User: Which surface of the regulatory protein RecX, from Eubacteriales, does this minibinder cover?

Target: MDGQQDEEQYRKAAECAAKMLARRPLSAAMLEKKLLEKKFCEQAAGYAVERMRVLGAVDDAAFAELVVRSYARRGCGELRIRQELRVRGVPDDVIAQALRDFEPEMDAMLKLLDKRLRGDVSDRRECEKAMAALQRRGFTFSQIRAAMQAYRTEAEEDQ

Starting binder: MEDDEEVLTMARSFNRFLREDIEEIIKRSKDGKNPEDIQEAYDILESLQEIYKMLKPLAKETDDPELISEIISLLDEIRALHMEVMEWLKSR

Structure prediction before any mutation:
């Protein structure tokens, strides 16, 4: 009797989880949070998340890769992407792995610099504003330094 | 190659951006820290460490006394900001 009731609750949580994941990818933490918001108990929500993990329907590494691709396409840097993954409950070790080989596109940084500077690298204040824009997009100091150096070199050669 | 003065100028600007970021975090957390603000503070610490590690050898490799003095001054500012962020992380 009680085993059948518990088993039904666990099955209902798993069915709810599968429906949520069919609509969009979620991290395991996001899935658990949504199941708790639907008033499933912690045990049923945990069971459902683990069931979805075994079936491959929830996968934090695959979810992290989707976020990295999406934000990189938007021209965002590594620090912004890491923040987005943390907000979405992806574990730090999974984040580190997803970003291990991340290489920001130099072209994205150069485009932003060119949009702001238009080839004029002589105005110190405008260069600072361009660097601030890159920093707000989550690029690291090393990446911004490399982009500024490349941009200054191209601007000087075009003179 | 970029020269040492350009590196120093960029690092100084980046340190100022990081200070503005932490000041905003502190302001919005007066009623309590949230996990997202704590994570952002740790990212700021990592960025400060990156700048510090890049600037420190520059002070040894440069032979312009005025530039050396400016680099050391910025390294001190970076350390001070790092300590401020650590103190905020330790506080309630």
């Amino acid at each position: 009797m009680d085993g059948q009731q518990d088993e039904e609750q666990y099955r209902k949580a798993a069915e709810c989880a599968a429906k949520m994941l069919a609509r969009r990818p979620l991290s395991a933490a996001m899935l658990e949070k949504k199941l708790l918001e639907k008033k499933f108990c912690e045990q049923a929500a945990g069971y459902a998340v683990e069931r979805m993990r075994v079936l491959g329907a929830v996968d934090d590494a695959a979810f992290a890769e989707l976020v990295v691709r999406s934000y990189a396409r938007r021209g965002c840097g590594e620090l912004r992407i890491r923040q987005e993954l943390r907000v979405r409950g992806v574990p730090d070790d999974v984040i580190a792995q997803a970003l291990r080989d991340f290489e920001p596109e130099m072209d994205a940084m150069l485009k932003l610099l060119d949009k702001r500077l238009r080839g004029d690298v002589s105005d110190r204040r405008e260069c600072e504003k361009a660097m601030a824009a890159l920093q707000r997009r989550g690029f690291t100091f090393s990446q911004i330094r490399a982009a500024m150096q490349a941009y200054r070199t191209e601007a000087e050669e075009d003179q | 190659m970029e020269d040492d003065e350009e590196v120093l100028t960029m690092a100084r600007s980046f340190n100022r951006f990081l200070r503005e970021d932490i000041e905003e975090i502190i302001k919005r957390s007066k009623d309590g820290k949230n996990p997202e603000d704590i994570q952002e503070a740790y990212d700021i610490l990592e960025s400060l460490q990156e700048i510090y590690k890049m600037l420190k050898p520059l002070a040894k490799e440069t032979d312009d006394p005025e530039l050396i003095s400016e680099i050391i001054s910025l390294l001190d500012e970076i350390r001070a900001l790092h300590m401020e962020v650590m103190e905020w992380l330790k506080s309630r």

Expert: A mostly helical surface. The binder's first helix lies across the target's Met131, Phe141 and Met148, with Glu128 and Arg145 alongside. Its second helix runs from the target's Phe141 and Ser142 toward Arg82 and Val87. All structures and binding effects discussed here are inferred by computation, not observed.

User: What happens if the binder takes Glu2 to His, Glu40 to Ser and Glu50 to His together?

Expert: A large predicted loss, with no reliable placement on the target. Glu2 gives up a salt bridge to the target's Arg145, while Glu40 has only a glancing contact to lose. Glu50 normally hydrogen bonds to the target's Ser142 and the backbone of Phe141 and Ser142. A carboxylate suits such donors better than histidine, but the blame cannot be pinned on one swap.

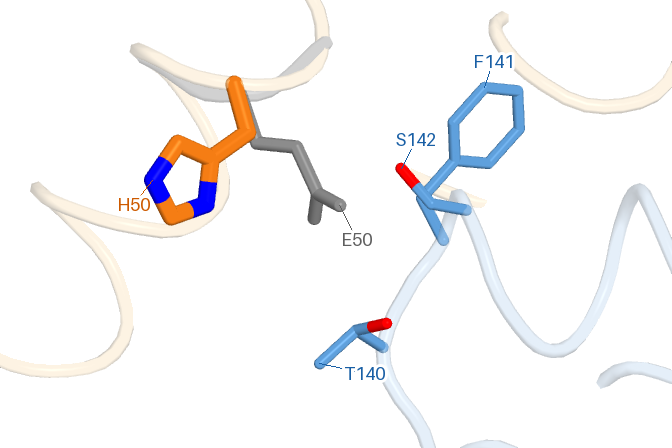
Glu50 to His overlaid on the earlier pose near Thr140, Phe141 and Ser142, with the old side chain gray, the new one orange and target residues blue. Dashes in these pictures mark polar contacts in a single prediction; the text counts only contacts that most of the models share.

User: And just Glu2 to Asp?

Expert: That is predicted to be harmful. Glu2 reaches the target's Arg145 and Gln149, and aspartate offers the same charge one carbon shorter. Lost reach is a possible cause, though the new pose is too uncertain to tell.

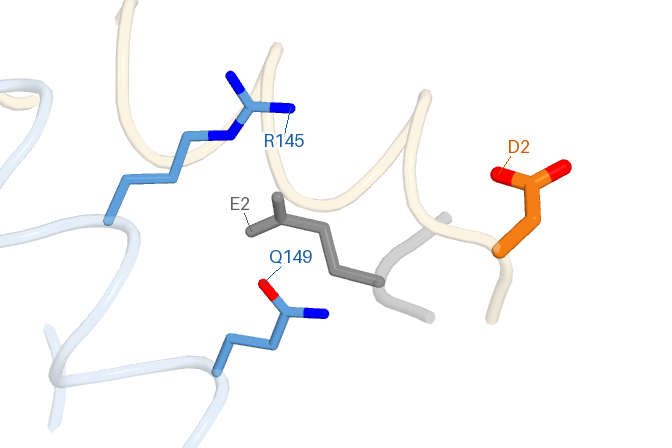
Glu2 to Asp overlaid on the earlier pose beside the target's Arg145 and Gln149.

User: What about Ser47 to Thr, in the second helix?

Expert: This design is expected to be a stronger binder and becomes the best design so far. Serine grazes the target's Leu79, while threonine, with its extra methyl, also brushes Gln135 and Phe141. Elsewhere, the binder's Glu6 gains a salt bridge to the target's Arg145, and its Asp21 loses a hydrogen bond to Gln135. Subtle reseating may matter more than threonine's own light contacts.

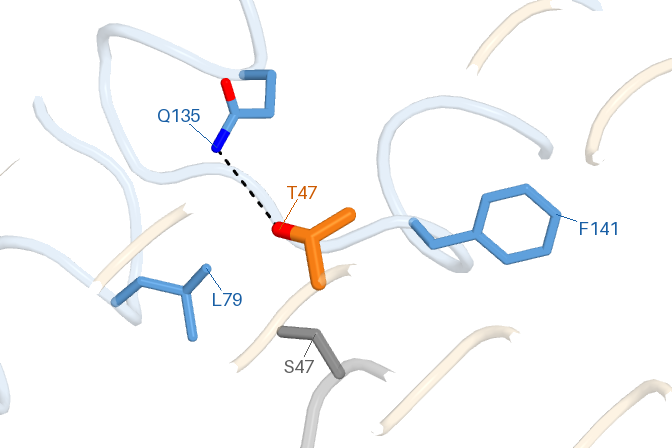
Ser47 to Thr among the target's Leu79, Gln135 and Phe141.

User: Keeping Thr47, what do Gln39 to Lys, Glu40 to Asp and Ile44 to Lys do?

Expert: They bring a predicted gain, making this the best design so far. Gln39 rests against the target's Arg80 and Gln83, whereas Lys39 lies along Gln83 and Val87 and forms a salt bridge with Glu84. Lys44 turns a faint contact with the target's Gln135 into a hydrogen bond, and the shorter Asp40 withdraws from Arg136. The new polar partnerships plausibly help, but the swaps share the credit and all carry forward.

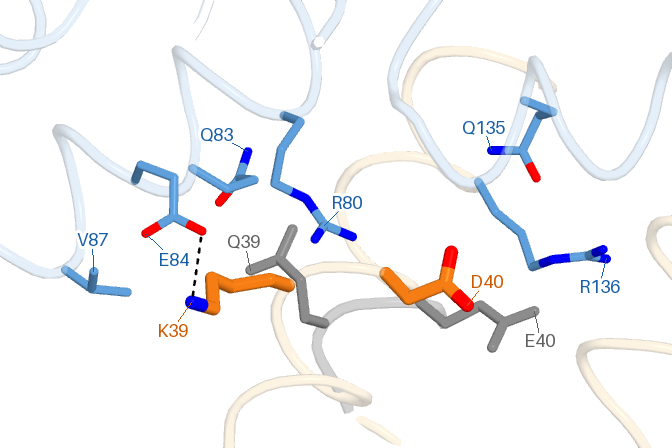
Gln39 to Lys and Glu40 to Asp near the target's Arg80, Gln83, Glu84, Val87, Gln135 and Arg136.

User: How about Phe14 to Lys, Tyr42 to Lys and Ile51 to Lys?

Expert: The result is expected to be a much weaker binder, with no trustworthy pose. Phe14 and Ile51 cover the target's Phe141, Phe14 also meets Ile144, and Tyr42 leans on Gln83. Putting charges against a hydrophobic patch, on an already arginine-rich surface, is probably costly.

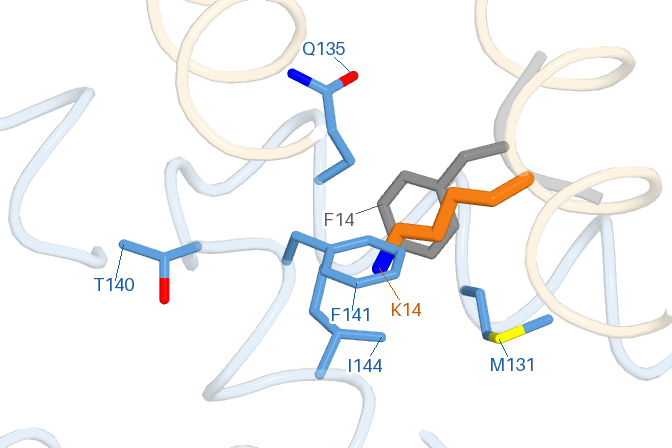
Phe14 to Lys overlaid on the earlier pose near the target's Met131, Phe141 and Ile144.

User: What does Ser13 to Asn do?

Expert: It is predicted to be harmful. Both side chains touch and hydrogen bond to the target's Glu128, so the local contacts don't explain it. The larger amide may nudge the helix, since the binder's Met10 loses the target's Met148 and its Phe14 trades Ile144 for Ala132 and Gln135.

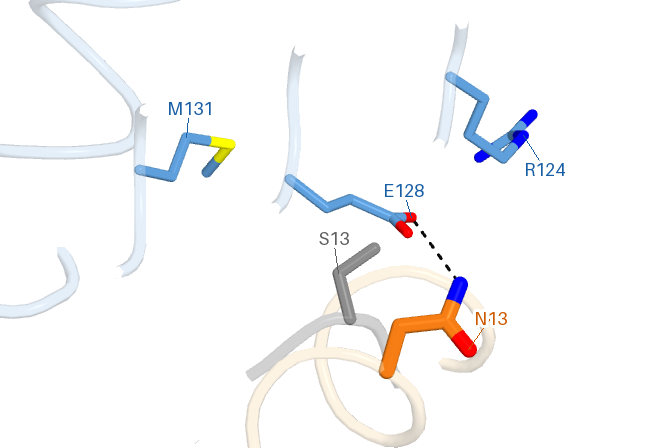
Ser13 to Asn beside the target's Arg124, Glu128 and Met131.

User: And Val7 to Ile, Phe17 to His and Ile51 to Asn?

Expert: Together they give a predicted loss. Ile7 keeps the target's Arg145 and adds Phe141. However, His17 retains only Glu128 and Ala132 of phenylalanine's target partners, dropping Met131 and Gln135, and Asn51 leaves Phe141 to hydrogen bond with Gln135. The new contacts seemingly fail to repay the lost hydrophobic cover.

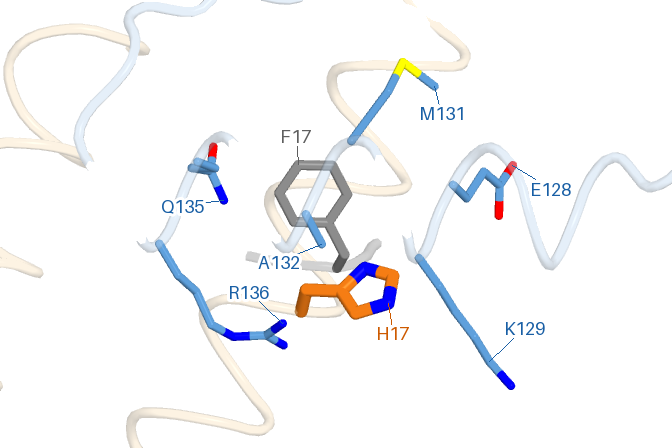
Phe17 to His near the target's Glu128, Met131, Ala132 and Gln135.

User: What about Met10 to Arg alone?

Expert: That is predicted to be very harmful, and the binder finds no dependable position. Met10 nestles among the target's Met131, Phe141, Met148 and Arg145. Arginine would presumably bury a charge in this greasy hollow, next to another positive charge.

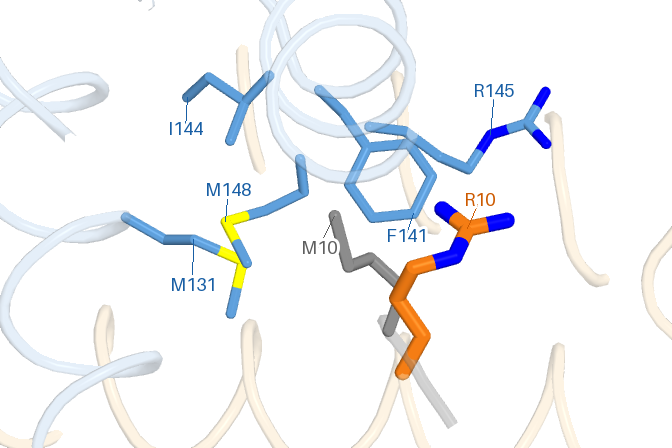
Met10 to Arg overlaid on the earlier pose among the target's Met131, Phe141, Ile144, Arg145 and Met148.

User: How does Lys39 to Arg fare?

Expert: This design is expected to be a weaker binder. Lysine's salt bridge to the target's Glu84 and its contact with Val87 disappear, and arginine only skims Gln83 and Glu84. Positive charge alone appears insufficient, perhaps because the broad guanidinium group fits less well.

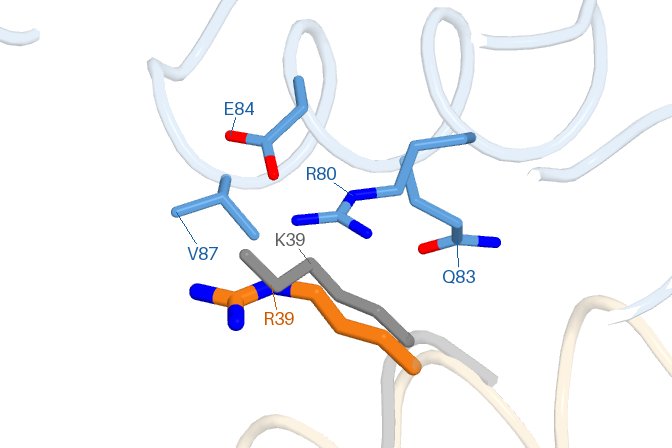
Lys39 to Arg beside the target's Arg80, Gln83, Glu84 and Val87.

User: And Asp40 to Leu?

Expert: It is predicted to be harmless, leaving things about level. Aspartate hardly meets the target's Arg80 and Gln135, while leucine settles against Arg136, and the binder's Thr47 gains a hydrogen bond to Gln135. These contacts bring no net benefit, suggesting a tolerant position. Asp40 stays.

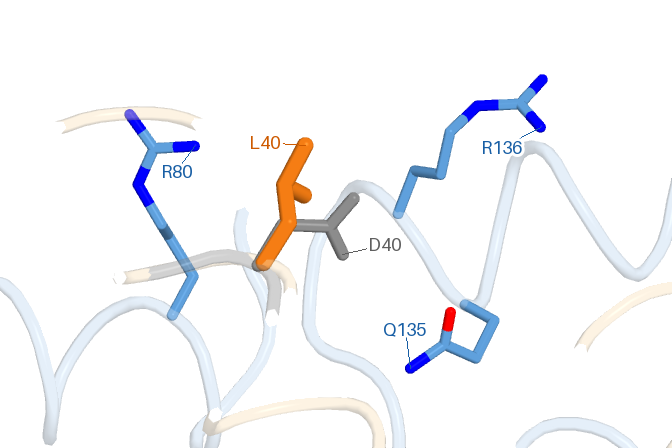
Asp40 to Leu near the target's Arg80, Gln135 and Arg136.

User: What comes of Glu6 to Arg, Arg16 to Leu and Asp43 to Glu?

Expert: A large predicted loss, without a credible pose. The original residues form salt bridges with the target's Arg145, Glu128 and Arg80, respectively. Reversing one charge, removing another and lengthening the third side chain may disturb all those pairs. That seems to outweigh any relief from ending Arg16's closeness to the target's Arg124.

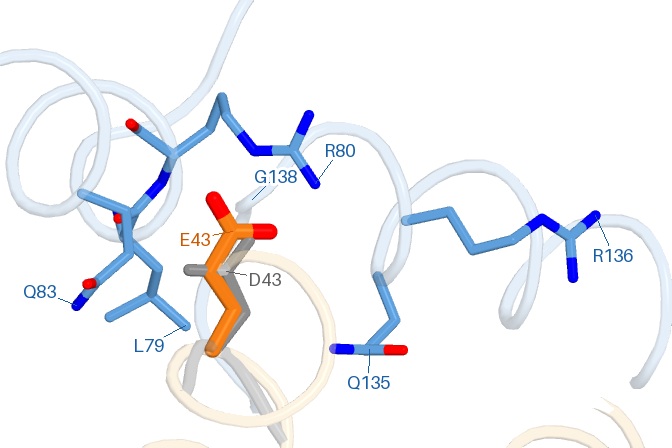
Asp43 to Glu overlaid on the earlier pose near the target's Leu79, Arg80 and Gln83.

User: What about Phe14 to Ile, Glu20 to Lys and Glu50 to Asp?

Expert: The combination is expected to be a much weaker binder, and its modelled pose moves. Ile14 meets the target's Leu21 and Ala22 instead of Phe141 and Ile144. Asp50 abandons the hydrogen bonds around the target's Phe141 and Ser142 to pair with Arg23. Lys20 finds no lasting partner to replace glutamate's bridge to the target's Arg125. The original site probably loses too many anchors at once.

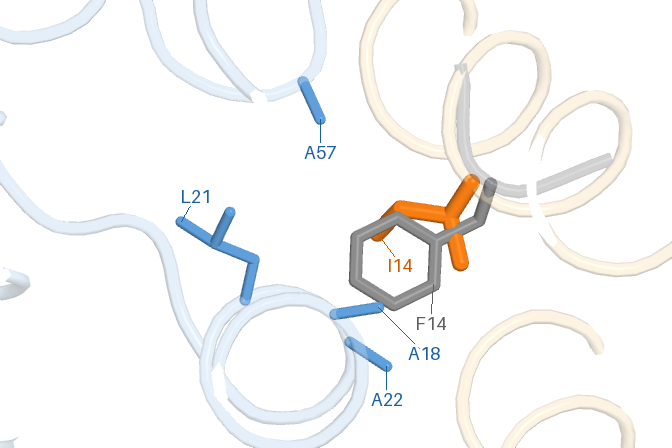
Phe14 to Ile, with the old binder overlaid on the new pose, near the target's Ala18, Leu21, Ala22 and Ala57.

User: And Phe17 to Tyr?

Expert: That is predicted to be harmless but no improvement, so Phe17 stays. Tyrosine keeps the target's Glu128 and Ala132 and exchanges Met131 and Gln135 for Lys129. The binder's Phe14 picks up Gln135, which may help compensate.

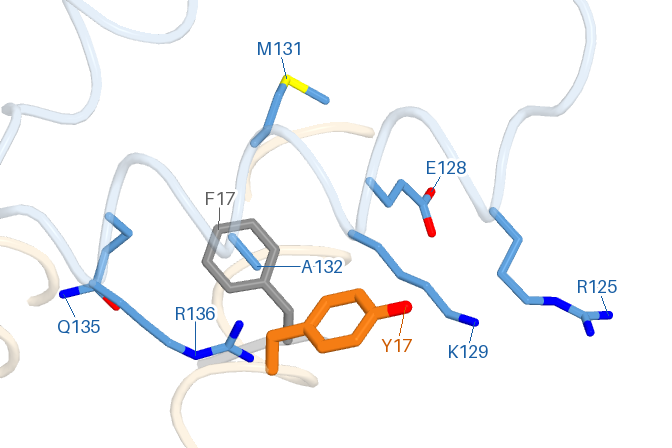
Phe17 to Tyr near the target's Glu128, Lys129, Met131, Ala132 and Gln135.

User: What does Glu6 to Arg do by itself?

Expert: It gives a predicted loss, milder than when combined with the swaps at 16 and 43. The salt bridge to the target's Arg145 vanishes, and arginine makes no stable contact instead, as might be expected of two like charges.

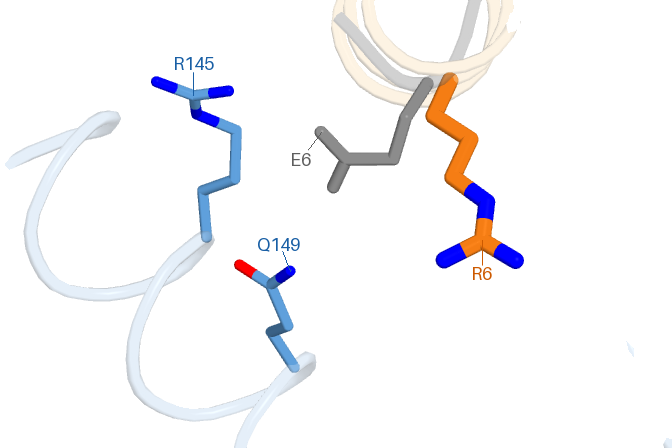
Glu6 to Arg near the target's Arg145 and Gln149.

User: How about Glu46 to Gly?

Expert: The swap is predicted to be harmful. Glutamate lies against the target's Leu79 and forms a salt bridge with Arg82, whereas glycine keeps only a trace of the Leu79 contact. Glycine's flexibility may also loosen the helix.

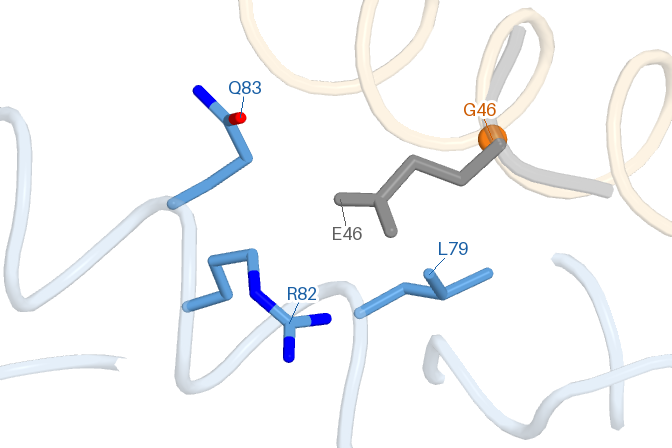
Glu46 to Gly beside the target's Leu79, Arg82 and Gln83.

User: And Phe17 to Tyr with Lys39 to Glu and Glu46 to Asp?

Expert: Here the predicted loss is large. Tyr17 touches only the target's Glu128 and Ala132. Glu39 keeps Gln83 but loses Val87 and the bridge to Glu84, whose charge it now shares, and Asp46 keeps Leu79 but misses Arg82. Since Tyr17 is tolerated alone, the broken salt bridges in the second helix are the likelier cause.

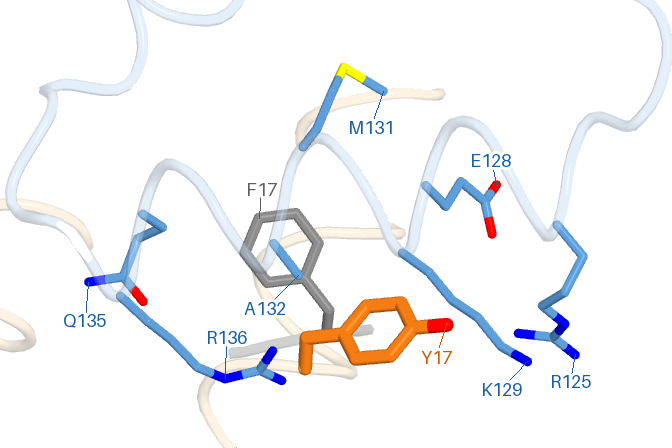
Phe17 to Tyr near the target's Glu128, Met131, Ala132 and Gln135.

User: Which design is best overall?

Expert: The one combining Ser47 to Thr, Gln39 to Lys, Glu40 to Asp and Ile44 to Lys. It is expected to be a much stronger binder than the start, and its interface is modelled with confidence.

Final binder: MEDDEEVLTMARSFNRFLREDIEEIIKRSKDGKNPEDIKDAYDKLETLQEIYKMLKPLAKETDDPELISEIISLLDEIRALHMEVMEWLKSR

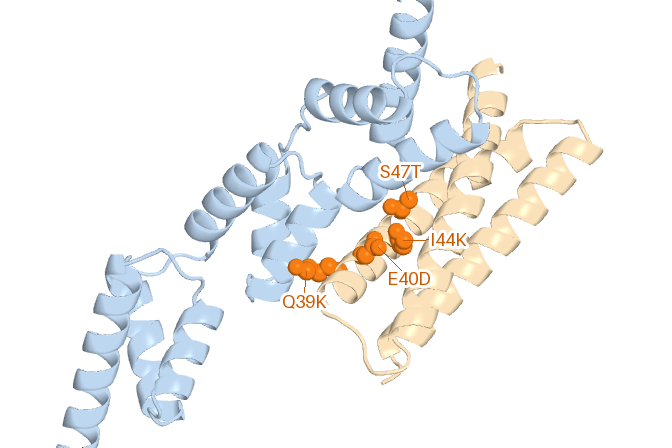
The whole final complex, with the target pale blue, the binder pale orange and side chains that differ from the start as orange spheres.

User: What does this target want from a binder?

Expert: The predictions favor a hydrophobic center, with the binder's Met10, Phe14 and Ile51 around the target's Phe141, and Phe or Tyr at binder position 17 over Ala132. Small side chains suit binder positions 13 and 47, serine and threonine respectively, while position 40 accepts Asp or Leu.

Around that center, they favor matched polar partners. The binder's Glu6, Glu20, Asp43 and Glu46 pair with the target's Arg145, Arg125, Arg80 and Arg82, and its Arg16 and Lys39 with Glu128 and Glu84. The binder's Lys44 hydrogen bonds to the target's Gln135, and its Glu50 to the backbone at Phe141 and Ser142. Support for positions 14, 16, 20, 43, 44, 50 and 51 is less direct, since they change only in groups.

The predictions argue against burying charge in the center, reversing or removing paired charges, and assuming that similar side chains are interchangeable: Asp at 2, Asn at 13 and Arg at 39 each bring a predicted loss.